# Mutating an antibody Fv against a molybdopterin synthase sulfur carrier subunit

The target was the molybdopterin synthase sulfur carrier subunit from Thalassotalea.

Target sequence: MAETITIKFFASLREQLDCQDLTLELTQEMKSVQDVKLAIVKRHPNWADALEQSKLLSAVNHNMVSSDHAIAPNDEIAFFPPVTGG

Starting Fv, numbered sequentially along each chain: VH: EVQLVESGPALVKPTQTLTLTCSFSGFSLSSGPVAVSWIRQPPGKALEWLALILIVEGKDYITYSSSLKTRLTISKDTSKSQVVLTMTNMDPVDTATYYCARTPEELIPLGGPLDLWGRGTLVTVSS VL: QPVLTQPPSASGTPGQRVTISCSGSSSNLENNDVSWYQQVPGTAPKLLIYGDDERPSGVPDRFSGSKSATSASLAISGLQSEDEADYYCAALIYEDLTELVFGGGTKLTVL

Predicted structure:
Amino acid sequence: MAETITIKFFASLREQLDCQDLTLELTQEMKSVQDVKLAIVKRHPNWADALEQSKLLSAVNHNMVSSDHAIAPNDEIAFFPPVTGG
Amino acid sequence: EVQLVESGPALVKPTQTLTLTCSFSGFSLSSGPVAVSWIRQPPGKALEWLALILIVEGKDYITYSSSLKTRLTISKDTSKSQVVLTMTNMDPVDTATYYCARTPEELIPLGGPLDLWGRGTLVTVSS
Amino acid sequence: QPVLTQPPSASGTPGQRVTISCSGSSSNLENNDVSWYQQVPGTAPKLLIYGDDERPSGVPDRFSGSKSATSASLAISGLQSEDEADYYCAALIYEDLTELVFGGGTKLTVL
């Protein structure tokens, strides 16, 4: 089997993208959380505004991380939106 | 009304593991999202943040103070509306008042402001 | 570890305006929102300011916040005796870790 990673979208981000989760094949280009975001946007250009927000939060395997955090096969990566209003 | 209450031992011996519980009333940890932090304050000294758990749709996402990371574990018990902090290898310098505090959904991206605090619980580590 | 530096003390007389500073590196403050807390001795801290300059409901408008690239400020106008307390700034640090960092605190005395 090809090596994969799992992506989860939460709260208003999930609703904005109409997508709860996504599985990606891990490529040599995908070294960090930031690289994963770029790969997702390449496949879904209409998601760019949501995924390129400056205060988007991310986690890897249930640990909150920065965008330069390294990724590995079978990692679960979660994204959380900035505040969507009260 | 929403409240947080810390509970745990008042006295701990050096090298023992401290377990603290933050109990919530007036809201559910399964409604989301919410973040809960633990903060400590040694007597007469500054506030020190220890750990955060972000709870989203019944799942948790965690970060720890980098200086204390190897000694800390934070978790939730949704059925009891509780967040639990465990700190290993206690030392007299760890004597402090320990607080839990929350960040509601609307404030999470704004630097994690803590809009509601428990009253705190004093933990003394004696020789 | 990132450090937020506050003066250890400040003072003023009733009716005066006082300012408490909170200094950090530009990478720690420019892109990170600052919050401020009031702690009356013997009590838990209370949120005064979030998002650099926003007041929660119930906080008087004589408390205000501002931020520049390397410094944040809490200003208290119309100083009152009940404002005597410790004041802490805090910021969430994004660069390497998602940690909340508190300043060292400022003890405000009302003369």
């Amino acid at each position: 089997m090809a090596e994969t990673i799992t992506i989860k979208f939460f709260a208003s981000l999930r609703e904005q993208l109409d997508c709860q989760d996504l599985t990606l094949e891990l490529t040599q280009e995908m070294k960090s959380v930031q690289d994963v975001k770029l790969a997702i946007v390449k496949r879904h250009p209409n998601w760019a505004d949501a995924l390129e927000q400056s205060k988007l939060l991310s986690a890897v395997n249930h640990n909150m991380v920065s965008s330069d955090h390294a990724i590995a096969p079978n990692d679960e990566i979660a994204f959380f939106p900035p505040v969507t209003g009260g | 009304e929403v409240q947080l209450v810390e509970s745990g031992p008042a006295l701990v011996k050096p090298t023992q593991t401290l377990t603290l519980t933050c109990s919530f009333s007036g809201f559910s940890l399964s409604s989301g999202p919410v973040a809960v932090s633990w903060i400590r304050q040694p007597p007469g000294k500054a506030l020190e943040w220890l750990a955060l758990i972000l709870i989203v749709e019944g799942k948790d996402y965690i970060t720890y103070s980098s200086s204390l990371k190897t000694r800390l574990t934070i978790s939730k018990d949704t059925s009891k509306s509780q967040v639990v902090l465990t700190m290993t290898n206690m030392d007299p310098v760890d004597t402090a008042t320990y607080y839990c505090a929350r960040t509601p959904e609307e404030l999470i991206p704004l630097g994690g402001p803590l809009d509601l605090w428990g009253r705190g619980t004093l933990v003394t580590v004696s020789s | 570890q990132p450090v937020l530096t506050q003066p250890p003390s400040a003072s003023g007389t009733p009716g005066q305006r006082v300012t408490i500073s909170c200094s950090g590196s530009s990478s720690n403050l420019e892109n990170n929102d600052v919050s401020w807390y009031q702690q009356v001795p013997g009590t838990a801290p209370k949120l005064l300011i979030y998002g650099d300059d926003e007041r929660p409901s119930g906080v008087p408008d004589r408390f205000s916040g501002s931020k520049s690239a390397t410094s944040a400020s809490l200003a208290i106008s119309g100083l009152q005796s009940e404002d005597e307390a410790d004041y802490y700034c805090a910021a969430l640090i994004y660069e390497d870790l998602t940690e909340l960092v508190f300043g060292g605190g400022t003890k405000l005395t009302v003369l």

None of these binders was made or assayed, so every structure and binding effect here is a prediction.

## The heavy-chain loops

The first trial was VH E106G, and when it was modeled, the complex was stabilized. The glutamate in CDR-H3 had only grazed target V83, and glycine grazed V83 and T84, while VL T98 picked up target V65. Removing an unpartnered charge or loosening the loop may have helped, though such faint contacts did not settle it. The mutation entered the working design.

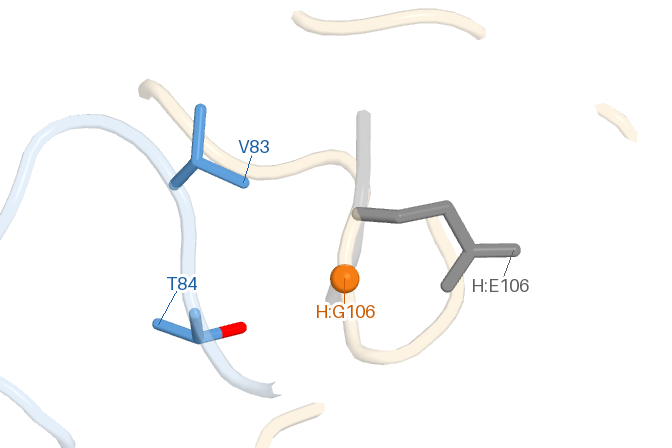
VH E106G near target V83 and T84, with the old side chain in gray, the new one in orange and target residues in blue. In every panel, a dashed line is a polar contact in that particular model; the text counts only contacts that most of the models share.

With VH L54I in place, predicted binding was weaker than for the working design. In CDR-H2, leucine had lain against target M64 and F80, but isoleucine reached only M64. New contacts from VL D33 to target K55 and from VL Y94 to target L57 came with the loss of the one between VL T98 and target V65. Branching nearer the backbone probably made isoleucine a poorer fit against F80, and leucine stayed.

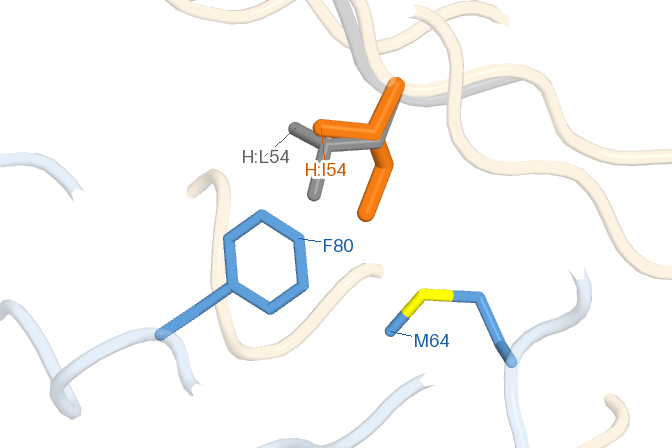
VH L54I beside target M64 and F80.

The VH L110Y variant's predicted affinity was about unchanged. This CDR-H3 leucine had skimmed target L57, whereas tyrosine rested against target K55. An aromatic ring can lie along a lysine's hydrocarbon stem, but that brought no clear benefit here, and the mutation was dropped.

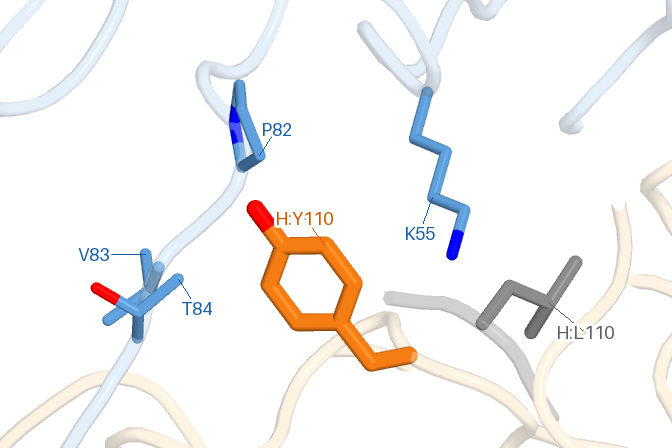
VH L110Y with target K55, P82, V83 and T84, the old binder overlaid on the new pose.

## CDR-L3 and the target's hydrophobic face

With VL T98Y, the modeled association seemed to hold steady. Threonine in CDR-L3 had contacted target V65, and tyrosine spread across L57, M64, V65 and S66. Covering more surface was evidently not enough, so the working design kept threonine.

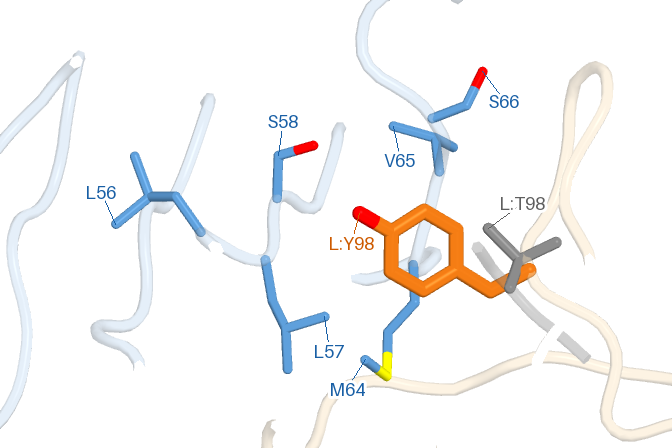
VL T98Y among target L56, L57, S58, M64, V65 and S66.

When VH Y61F/P109F and VL T98I were modeled together, the complex was greatly stabilized. VH F61 in CDR-H2 kept the tyrosine's whole site, formed by target F10, A59, H62, M64, A78 and F80, while shedding a hydroxyl. In CDR-H3, VH P109 had contacted target P82, and phenylalanine extended that to L57 and V83. VL I98 added target M64 to V65.

Each mutation put a more hydrophobic side chain against a largely nonpolar surface, which plausibly explained the gain, but their shares could not be separated. All three were carried forward.

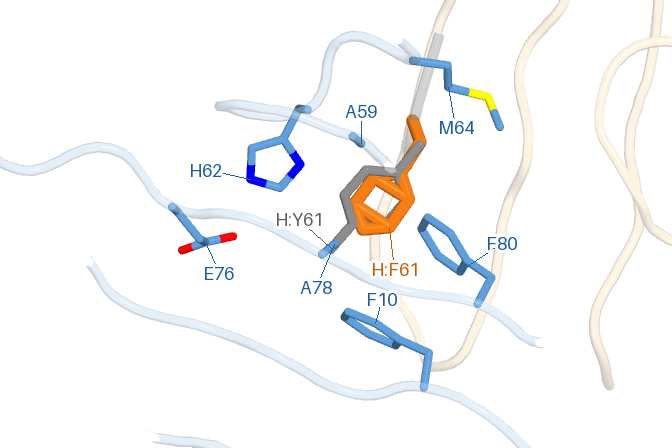
VH Y61F surrounded by target F10, A59, H62, M64, E76, A78 and F80.

With VH G106S in place, the target was predicted to be engaged about as well as before. Glycine had brushed target V83 and G85, and serine made no lasting contact. Glycine was kept, but since serine served equally, the earlier gain here more likely came from losing glutamate than from anything unique to glycine.

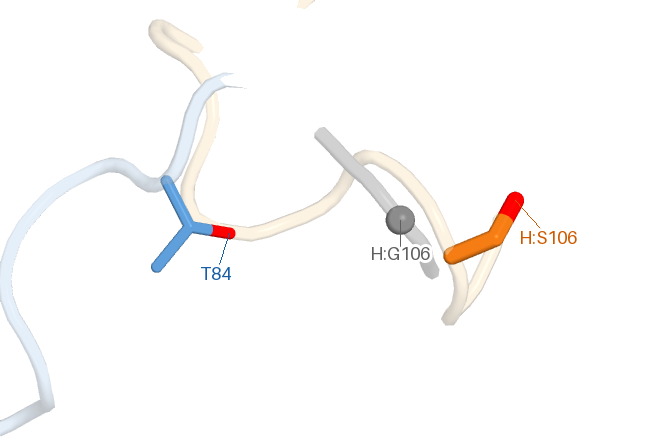
VH G106S near target T84.

The VL I98L variant's computed affinity decreased. Isoleucine had touched target M64 and V65, while leucine touched only M64, with which it also formed a backbone-to-backbone hydrogen bond. VL Y94 took up V65, but VH L54 lost target F80 and VL E95 lost its backbone hydrogen bond to target S66. The change in shape appeared to disturb other parts of the interface, so isoleucine remained.

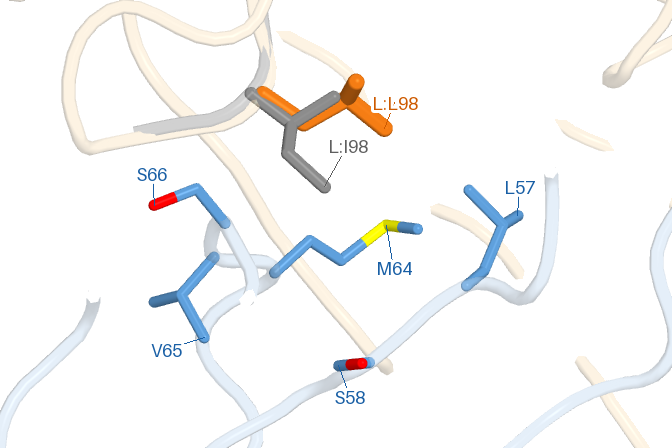
VL I98L beside target L57, S58, M64, V65 and S66.

## The CDR-H2 rim

With VH D60Y, the predicted association seemed to stay level. Both residues made a backbone hydrogen bond to target H62, and tyrosine also leaned against that histidine. A bond through the backbone can survive a side-chain swap, which probably explained the tolerance. Aspartate was retained.

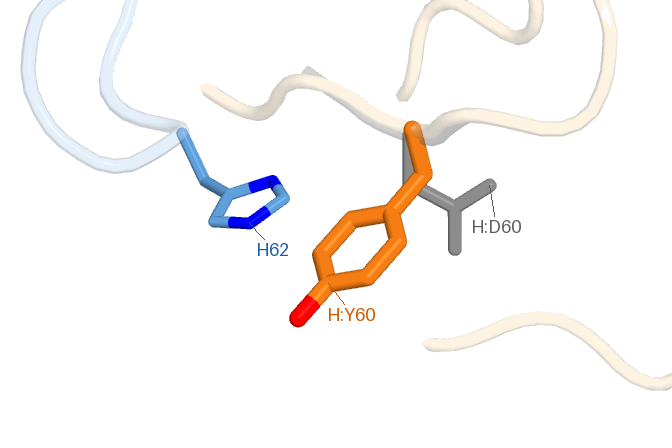
VH D60Y next to target H62.

When VH K59E was modeled, the complex became more stable. Lysine had rested against target F10, and glutamate preserved that contact while adding a salt bridge to target K8. It also came close to the like charge of target E76, but pairing with K8 apparently outweighed any repulsion. The mutation joined the working design.

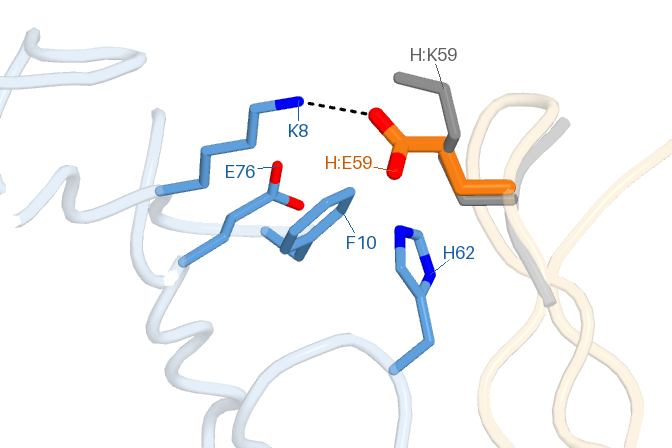
VH K59E with target K8, F10, H62 and E76.

## The surface around target M64 and F80

With VH L54M/F61L and VL L97R in place, the target was predicted to be bound far more weakly. VH M54 kept target M64 but lost F80, and VH L61 retained only M64 and F80 from the phenylalanine's broad site. VL L97 had grazed target M64 and V65, whereas arginine lay against target N63 and hydrogen-bonded to it.

Elsewhere, VH E59 traded its salt bridge with target K8 for a hydrogen bond to H62, VH V56 lost target F10, and VH F109 lost target F80. The new polar contacts seemingly could not repay the thinner hydrophobic core, and the set was discarded.

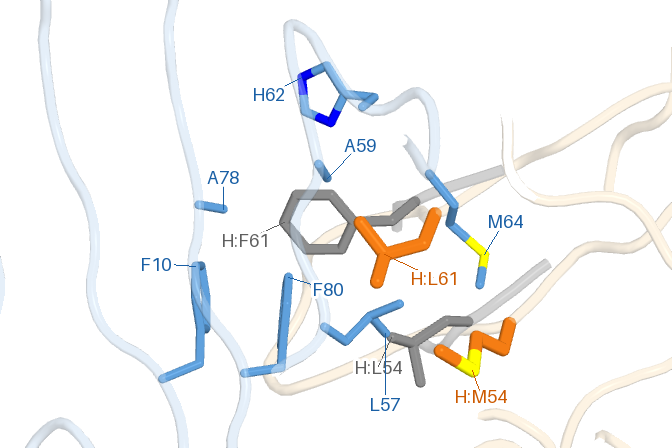
VH L54M/F61L against target F10, L57, A59, H62, M64, A78 and F80.

For the variant with VH L54F/G112F and VL L97M, predicted affinity increased. VH F54 covered target M64 and F80, as leucine had. In CDR-H3, VH G112 had made no persistent contact, but phenylalanine reached target L57 and M64. VL M97 turned leucine's light touch into firmer contact with target N63 and V65.

VL Y94 moved from target L57 to S66, while VH T63 lost target M64 and VH L110 lost target V83. Fuller burial of the nonpolar patch was a reasonable explanation, although no single mutation could be credited. All three went into the working design.

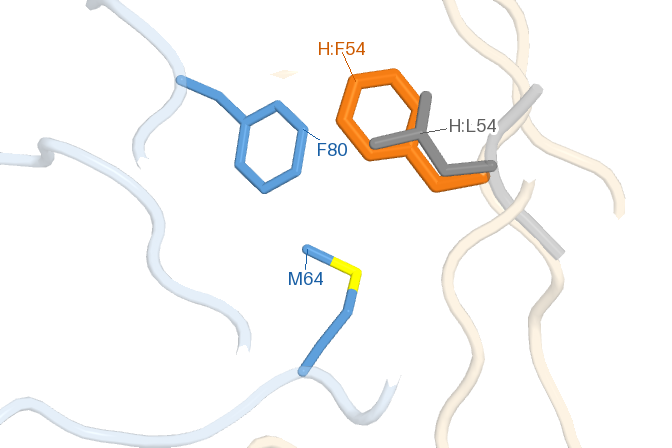
VH L54F beside target M64 and F80.

With VH F61H/F112I and VL D96M, the modeled association seemed to deteriorate sharply. Histidine at VH 61, smaller and more polar, kept target A59, H62 and F80 but lost F10, M64 and A78. Isoleucine at VH 112 no longer reached L57 or M64. VL D96 had hydrogen-bonded to target S66 through the backbone and had both bonded to and rested on target H69, whereas methionine merely brushed S66. Any of these losses could have contributed, and none of the mutations was kept.

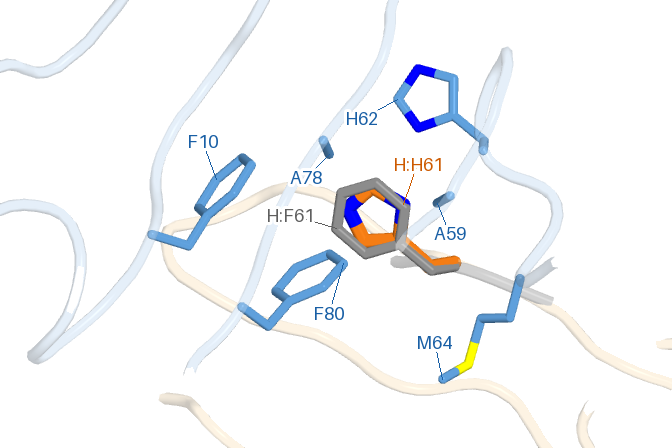
VH F61H with target F10, A59, H62, M64, A78 and F80.

## Charged contacts and the pocket beside target F10

When VH L52Y/E57G and VL D33Y were modeled, the complex was strongly destabilized. Tyrosine at VH 52 made fuller contact with target M64 than leucine had. However, VH E57 had supplied a salt bridge to target R14, a hydrogen bond to the A11 backbone and contact with F10, and glycine left only a trace of the last. VL Y33 in CDR-L1 lay against target K55 without the aspartate's salt bridge.

VH I62 also lost its backbone pairing with target M64, and VH F112 lost L57 and M64. Both the missing charges and crowding near M64 were plausible causes, and the working design stood.

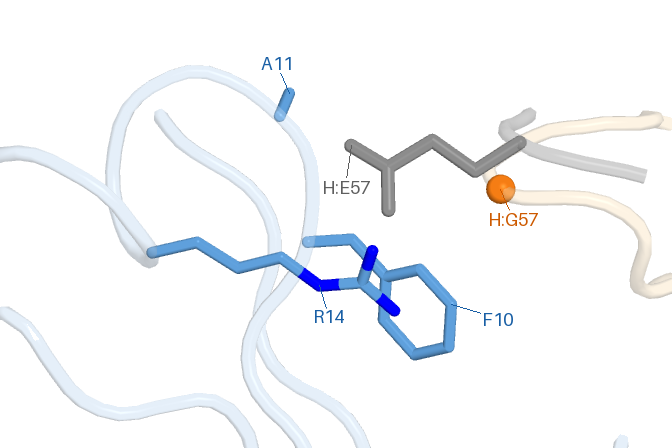
VH E57G near target F10, A11 and R14.

With VH F61I/F112I and VL L92I in place, predicted binding fell far below that of the working design. VH I61 lost target F10 and A78, VH I112 only skimmed target M64, and VL I92 gave up leucine's faint contact with target L57. VH F54 shifted from target F80 to L57, VH V56 lost F10, and VH F109 lost F80. Isoleucine seemed too small to stand in for the rings, though neither swap was tried alone. The set was dropped.

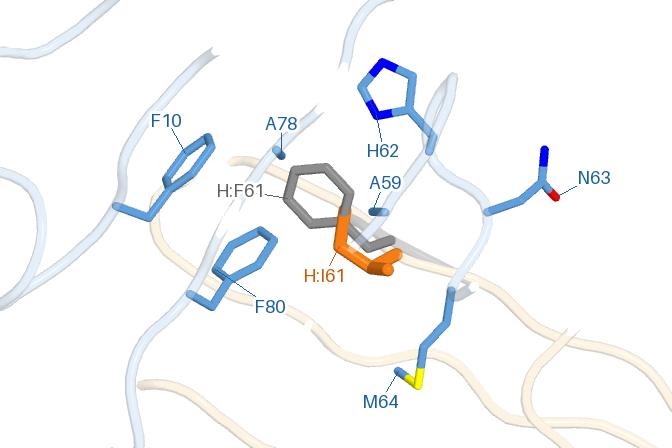
VH F61I among target F10, A59, H62, N63, M64, A78 and F80.

The variant with VH F61K/L107E and VL D96S had a much lower predicted affinity. Its placement on the target was too uncertain for new contacts to be read. Beforehand, VH F61 had filled the mostly nonpolar pocket, VL D96 had held target S66 and H69, and VH L107 had had no regular partner. Lysine would be costly to bury in that pocket, but this remained a guess. Nothing was carried forward.

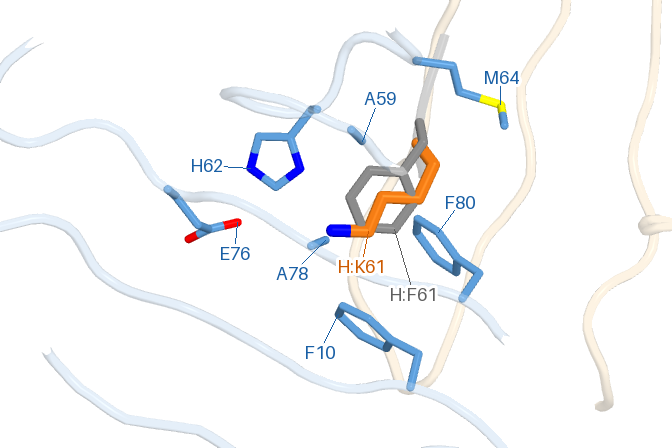
VH F61K with target F10, A59, H62, M64, E76, A78 and F80.

With VH E57D, the computed association seemed to hold. Aspartate preserved the contact with target F10, the hydrogen bond to the A11 backbone and the salt bridge with R14. A shorter carboxylate apparently did the same job, and glutamate stayed.

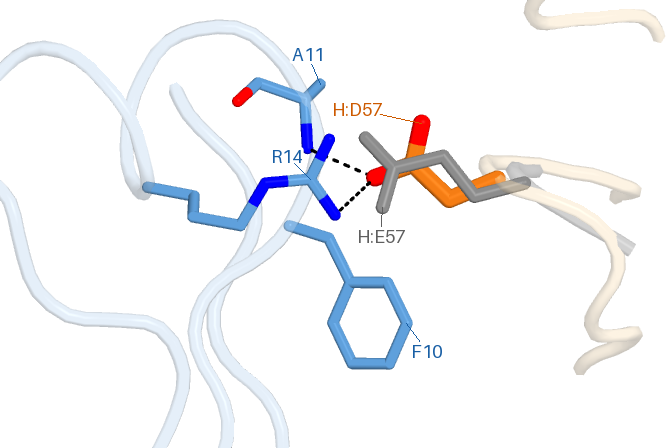
VH E57D beside target F10, A11 and R14.

When VH F54S was modeled, the complex was destabilized. Phenylalanine had covered target M64 and F80, but the small, polar serine made no lasting contact. VH F112 also lost target L57, which VL Y94 picked up. As with isoleucine earlier, the result suggested that this position needed to reach F80. Phenylalanine was kept.

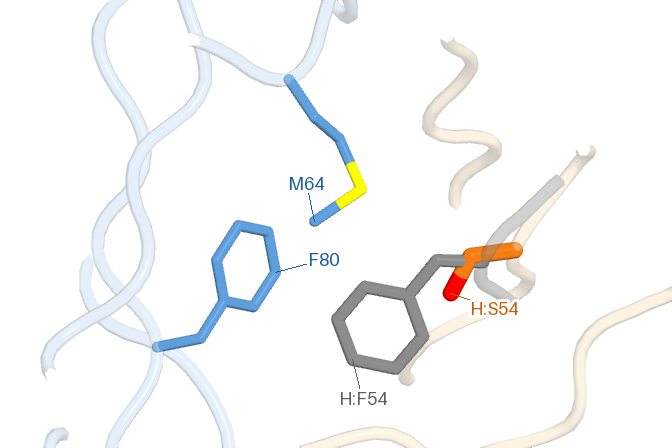
VH F54S near target M64 and F80.

With VH F61Y/G111A and VL M97G in place, the target was predicted to be engaged less well. Tyrosine at VH 61 touched the same target residues as phenylalanine, and neither glycine nor alanine at VH 111 made a lasting contact. VL G97 gave up methionine's hold on target N63 and V65, only grazing M64 and V65. That was the clearest loss, although the added hydroxyl or a stiffer CDR-H3 could also have mattered. These mutations were set aside.

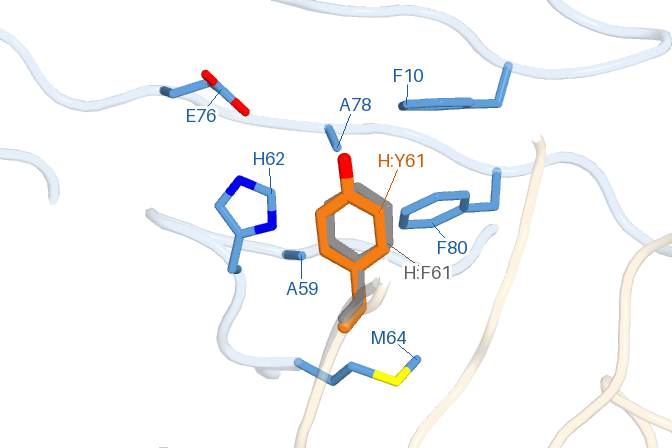
VH F61Y surrounded by target F10, A59, H62, M64, E76, A78 and F80.

## What the target wants

The best design carried VH L54F/K59E/Y61F/E106G/P109F/G112F and VL L97M/T98I. It was predicted to bind far better than the starting Fv, with a confidently modeled interface.

Its sequence was: VH: EVQLVESGPALVKPTQTLTLTCSFSGFSLSSGPVAVSWIRQPPGKALEWLALIFIVEGEDFITYSSSLKTRLTISKDTSKSQVVLTMTNMDPVDTATYYCARTPEGLIFLGFPLDLWGRGTLVTVSS VL: QPVLTQPPSASGTPGQRVTISCSGSSSNLENNDVSWYQQVPGTAPKLLIYGDDERPSGVPDRFSGSKSATSASLAISGLQSEDEADYYCAALIYEDMIELVFGGGTKLTVL

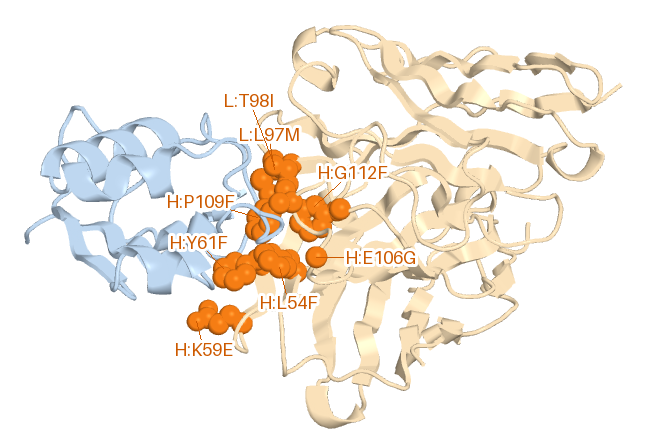
The whole final complex, with the target in pale blue, the binder in pale orange and side chains that differ from the start as orange spheres.

The predictions favored large hydrophobic side chains over target F10, L57, M64 and F80. Phenylalanine at VH 61 filled the central pocket, flanked by VH F54 on M64 and F80, V56 on F10 and F80, F109 on L57 and the stretch from F80 to V83, and F112 on L57 and M64. VL M97 and I98 extended that cover across target N63 to V65.

Around the rim, they favored acidic residues facing the target's basic ones: glutamate or aspartate at VH 57 for R14, glutamate at VH 59 for K8, and aspartate at VL 33 for K55. The best design also kept the backbone pairing of VH I62 with target H62 and M64, and the hydrogen bonds from VL E95 and D96 to target S66 and from D96 to H69.

The single mutations argued against isoleucine or serine at VH 54, leucine at VL 98, lysine at VH 59 and glutamate at VH 106. Leucine, isoleucine, histidine or lysine at VH 61, isoleucine at VH 112, and loss of the carboxylates at VH 57, VL 33 or VL 96 all accompanied large predicted drops, though only in combinations. Tyrosine at VH 60, VH 110 or VL 98 added or shifted contacts without predicted benefit, so the models favored a good fit to the hydrophobic patch and matched charges over bulk alone.